Designing a minibinder against a Hyphomicrobiales HNH endonuclease

Target HNH endonuclease: MPKLRRLRDDAYNRQDGHCWYCGRLMSPADGIDSSRCTAEHLLPQCEGGKDKRDNVVAACWLCNSRRHRRKVPLSPEAYYIHVRALIAEGRWHVRCWMPDRILS

Starting 94-residue minibinder: QFTPKQLDILEEGYFEVKEIFKSGGSSSLLDFMKKKGMSDAEIKEILKIVEKKFDESGDDDADIEEVIDKMTPEEQKKLKKLLVVLYEYRKANQ

The target site is rich in positive side chains, including R66, R69, R70, K71 and R95, with aromatic surface at W61 and W97. The binder starts with its first helix against target S34, W61, R69 and R95, while an acidic loop carrying D59, D60, D61 and D63 pairs with target arginines. All structures and binding effects here are computed, not measured, and may be mistaken.

1. How does F54Y affect the bound state? Its predicted stability is about the same. In the binder's third helix, F54 has no steady target contact, whereas tyrosine rests against target R69. That contact brings no clear benefit, so F54 stays.

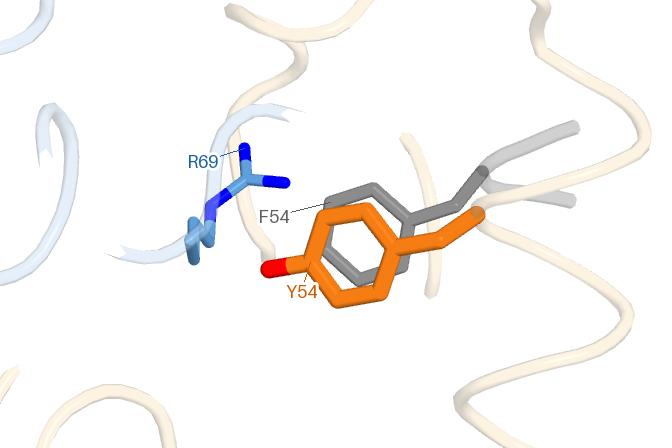
F54Y beside target R69, with the old side chain gray, the new one orange and the target blue. Throughout, dashed lines are the polar contacts of just the one model drawn; the description keeps to bonds found in a majority of the models.

2. Should E12T get priority when choosing binders to make? Yes, predicted binding rises. This first-helix glutamate forms a salt bridge with target R36 and touches W61. Threonine gives up the bridge and fits against target S34 and W61. Binder F15 also reaches W61, while binder D8 loses its bridge to R95. A compact side chain may suit this spot better than a long, charged one. E12T is kept.

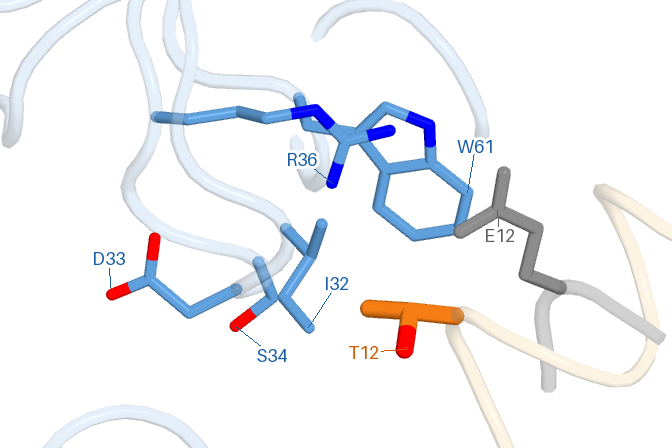
E12T with target I32, D33, S34, R36 and W61.

3. With K5E, E11L and D55E, is the binder worse than the best design so far? Yes, it is predicted to bind worse. Binder position 11 trades target W61 and a salt bridge with R66 for contact with L62. Position 55 loses its bridge to target K71, and position 5 its faint touch on D100. The binder shifts, rearranging the acidic loop's contacts. Lost charge pairs are a plausible cause, but no single edit can be blamed. All are dropped.

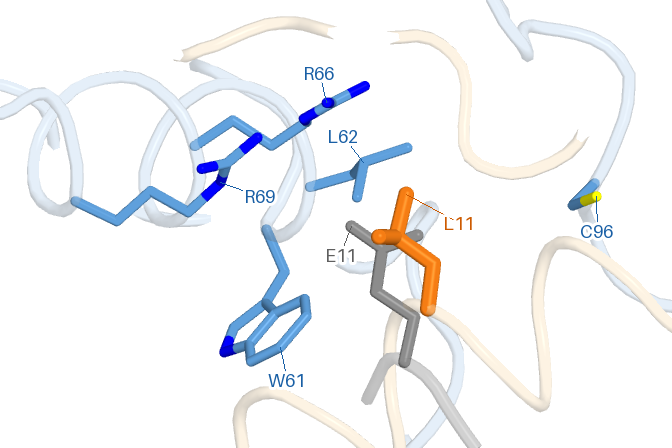
E11L with target W61, L62, R66, R69 and C96.

4. What does N93H do to the bound state? It leaves the modelled stability essentially unaltered. Neither residue at this fifth-helix position makes lasting contact with the target, and N93 stays.

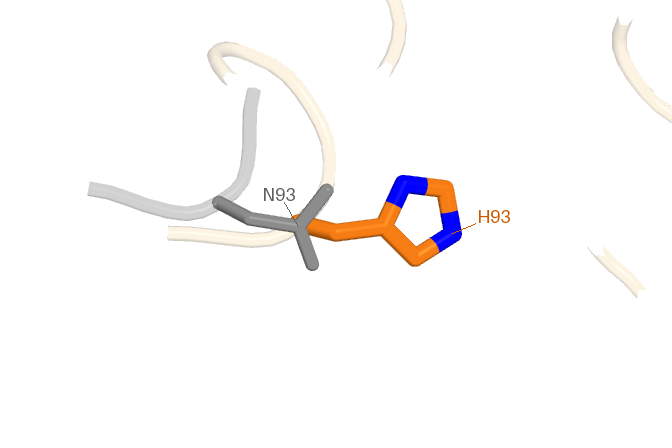
N93H, with no target residue near enough to draw.

5. Does P4D deserve priority? Not particularly, as expected binding is unchanged. Near the start of the first helix, proline and aspartate both lie against target R95. The added negative charge forms no salt bridge in this design, and P4 stays.

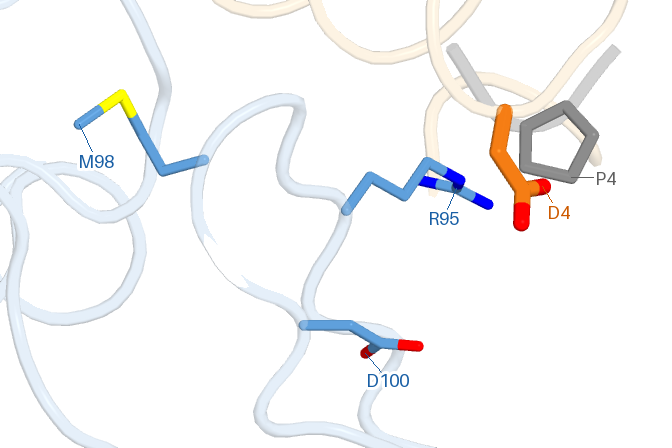
P4D with target R95, M98 and D100.

6. Does K5R leave the binder worse than the best design so far? No, predicted binding is similar. Lysine grazes target D100, while arginine leans on W97. The exchange appears to be an even one and is not kept.

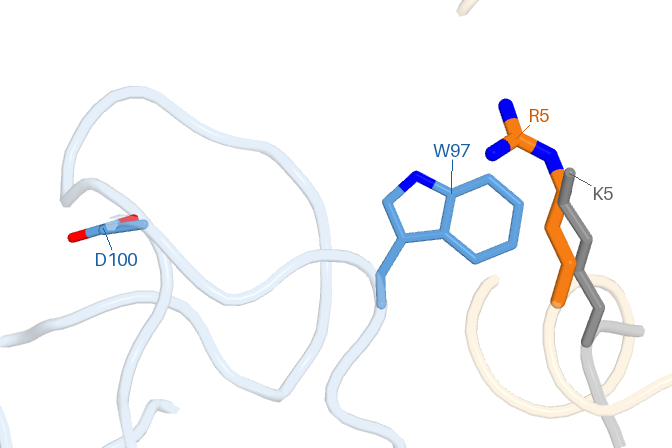
K5R with target W97 and D100.

7. How does the bound state respond to F15M? Its computed stability hardly moves. The first-helix phenylalanine touches target W61 and R69, and methionine retains only W61. This suggests that an aromatic ring is not essential here, though F15 stays.

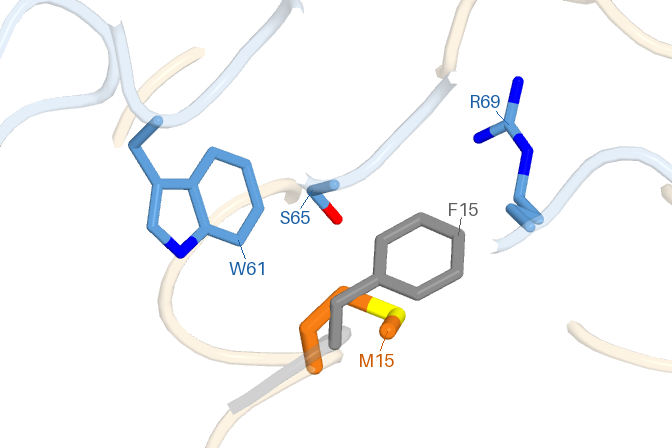
F15M with target W61, S65 and R69.

8. Is R90F worth prioritizing? No, predicted binding falls. From the fifth helix, arginine touches target I32 and hydrogen-bonds to its backbone. Phenylalanine keeps the touch but has no side-chain donor, and binder T12 also loses contact with target S34. The missing hydrogen bond may explain the decline. R90 stays.

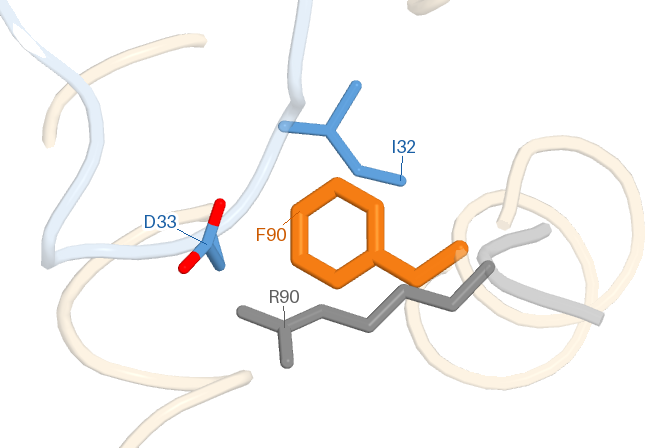
R90F with target I32 and D33.

9. After E11F, is the binder worse than the best design so far? Yes, it is predicted to bind far worse. Glutamate lies against target W61 and pairs with R66. With phenylalanine, the binder cannot be placed reliably, so its contacts are unknown. A bulky, uncharged ring probably fits poorly where an acid meets arginine. E11 stays.

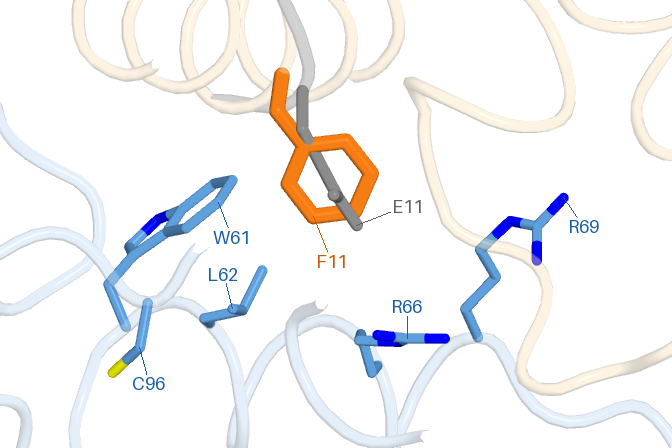
E11F with target W61, L62, R66, R69 and C96.

10. What is the impact of F54Y on the design carrying T12? The bound state is predicted to be stabilised. Phenylalanine only brushes target R69, and tyrosine holds no steady target contact. The contacts explain neither the gain nor the difference from design 1. F54Y is kept.

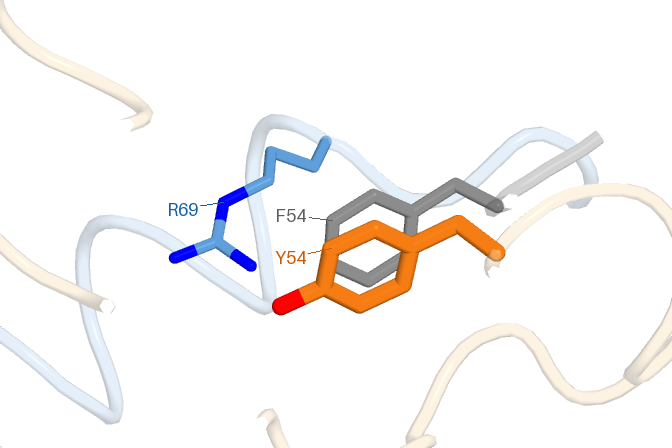
F54Y with target R69.

11. Should D8E move up the list of binders to make? Yes, expected binding rises. Both acids hydrogen-bond from the first helix to target S34, including its backbone. The longer glutamate leaves target D33 and lies along R95, C96 and W97. Binder I9, E11 and F15 gain contacts with target W97, L62 and S65 respectively, while losses include the bridge from binder E11 to target R69. The extra reach may seat the helix better in this design. D8E is kept.

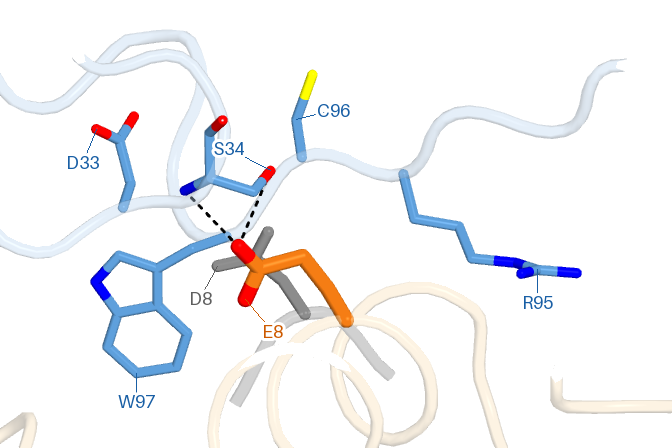
D8E with target D33, S34, R95, C96 and W97.

12. With P4D, F15L and E16Q, is the binder worse than the best design so far? No, it is predicted to bind better. Binder D4 forms a salt bridge with target R95, which proline only grazes. Leucine keeps the ring's contacts with target W61, S65 and R69, but not R66. Glutamine stays on target W61 without the bridge to R36, and binder E8 loses its bond to the S34 backbone. The new charge pair may help, but P4D alone is neutral in design 5, so the credit belongs to the set. All three are kept.

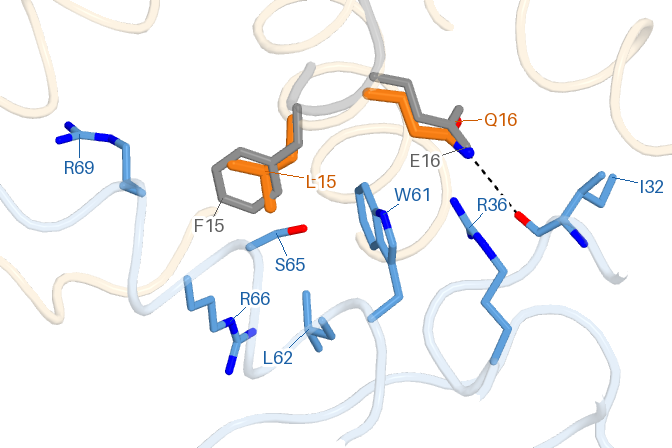
F15L and E16Q with target residues including R36, W61, S65 and R69.

13. How do Y14E, K18Q and Y54A affect the bound state? It is predicted to be greatly destabilised. All three positions border target R69. Binder E14 turns a faint contact into a salt bridge, Q18 loses a faint contact, and A54 scarcely reaches the arginine that tyrosine rests on. Further off, binder D4 loses its bridge to target R95, E8 its packing there, and I9 its contact with W97. The edits together may unsettle the first helix, and all are dropped.

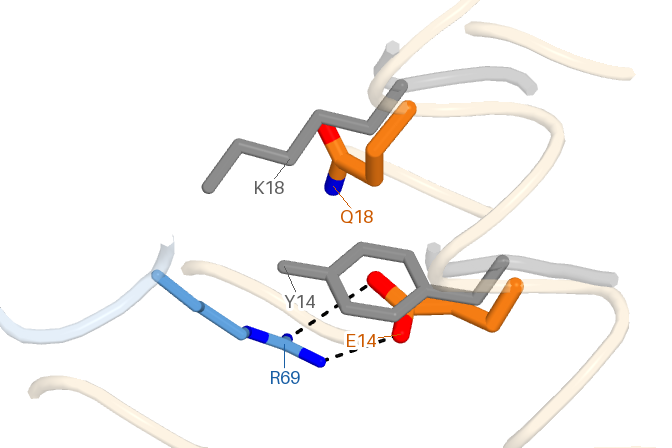
Y14E and K18Q with target R69.

14. Is there reason to prioritize E8D? Not especially, since computed binding is about the same. Aspartate keeps the hydrogen bond to target S34 and the contact with R95, but loses C96 and W97. The longer reach favored in design 11 therefore seems to depend on the surrounding sequence. E8 stays.

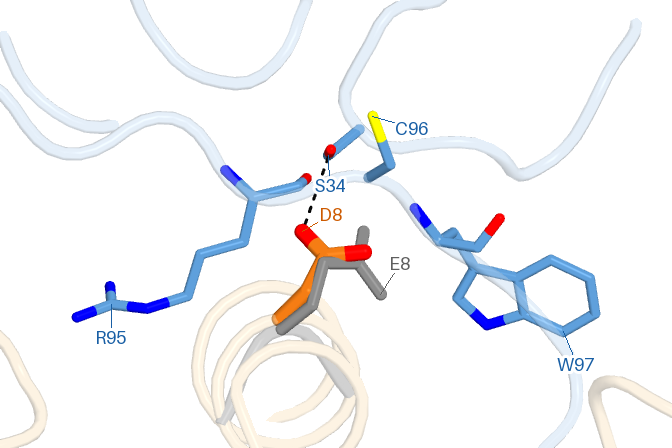
E8D with target S34, R95, C96 and W97.

15. Does L7A make the binder worse than the best design so far? Yes, predicted binding is much weaker. Both side chains touch target R95, and binder E65 gains a contact there, so the contacts alone do not explain the drop. Leucine's bulk may cover more of the arginine or support the first helix. L7 stays.

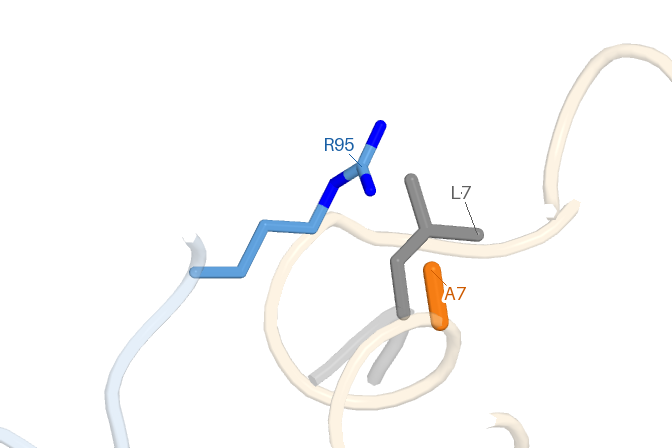
L7A with target R95.

16. What does K18R do to the bound state? The modelled complex is stabilised. Lysine hardly reaches target R69 from the first helix, whereas arginine settles against it. Despite their like charges, arginines can stack their flat guanidinium groups, which may be the benefit here. Binder E8 also comes near the similarly charged target D33, a possible cost. K18R is kept.

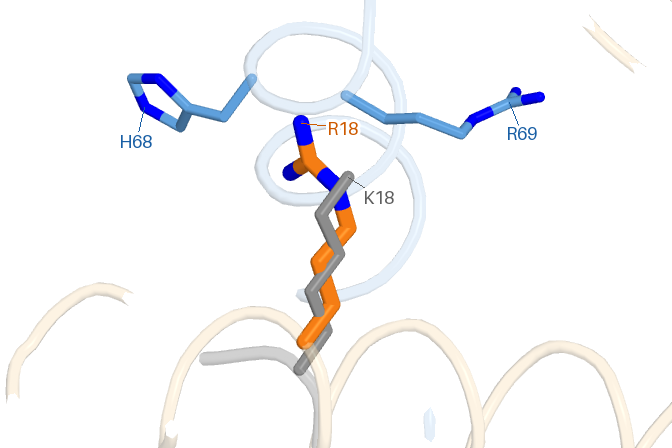
K18R with target H68 and R69.

17. Should D55S get priority? There is no particular reason, as predicted binding holds level. The third-helix aspartate forms a salt bridge with target K71, which serine only skims. That bridge appears dispensable, though D55 stays.

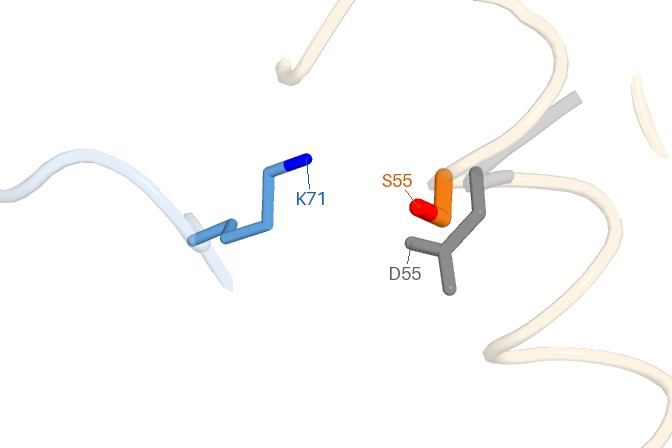
D55S with target K71.

18. After K5D, is the binder worse than the best design so far? No, it is expected to bind about as well. Both residues touch target W97, but the charge reversal removes a bridge to D100, and binder D55 loses its bridge to target K71. Charge at position 5 seems to matter little. K5 stays.

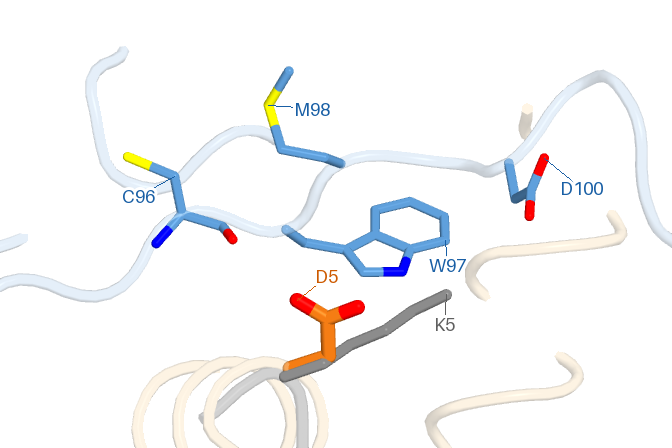
K5D with target C96, W97, M98 and D100.

The best design overall is design 16, which carries P4D, D8E, E12T, F15L, E16Q, K18R and F54Y. It is predicted to bind far better than the start, with a confidently modelled interface.

Final sequence: QFTDKQLEILETGYLQVREIFKSGGSSSLLDFMKKKGMSDAEIKEILKIVEKKYDESGDDDADIEEVIDKMTPEEQKKLKKLLVVLYEYRKANQ

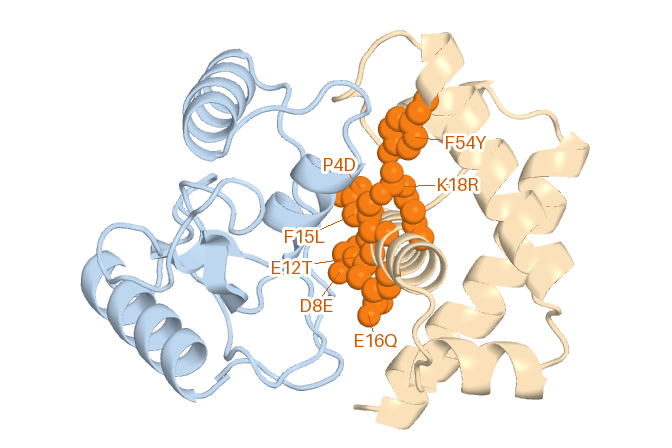
The final complex, with the target pale blue, the binder pale orange and side chains that differ from the start as orange spheres.

Against this target, the predictions favor a first helix that combines acids with close packing. Binder E11 pairs with target R66, while a full-sized leucine at 7 and acids at 4 and 8 meet target R95. Against target W61, they favor compact T12 and accept uncharged L15 and Q16. Around target R69, they favor large side chains with flat ends, as in binder Y14, R18 and Y54. The binder's acidic loop engages target R70, R91 and R95, although no edit tests it directly.

Binder positions 5, 55 and 93 appear tolerant, and an extra salt bridge does not assure better predicted binding. The changes to avoid are a bulky hydrophobic residue at 11, alanine at 7, phenylalanine at 90, and trimming positions 14, 18 and 54 together.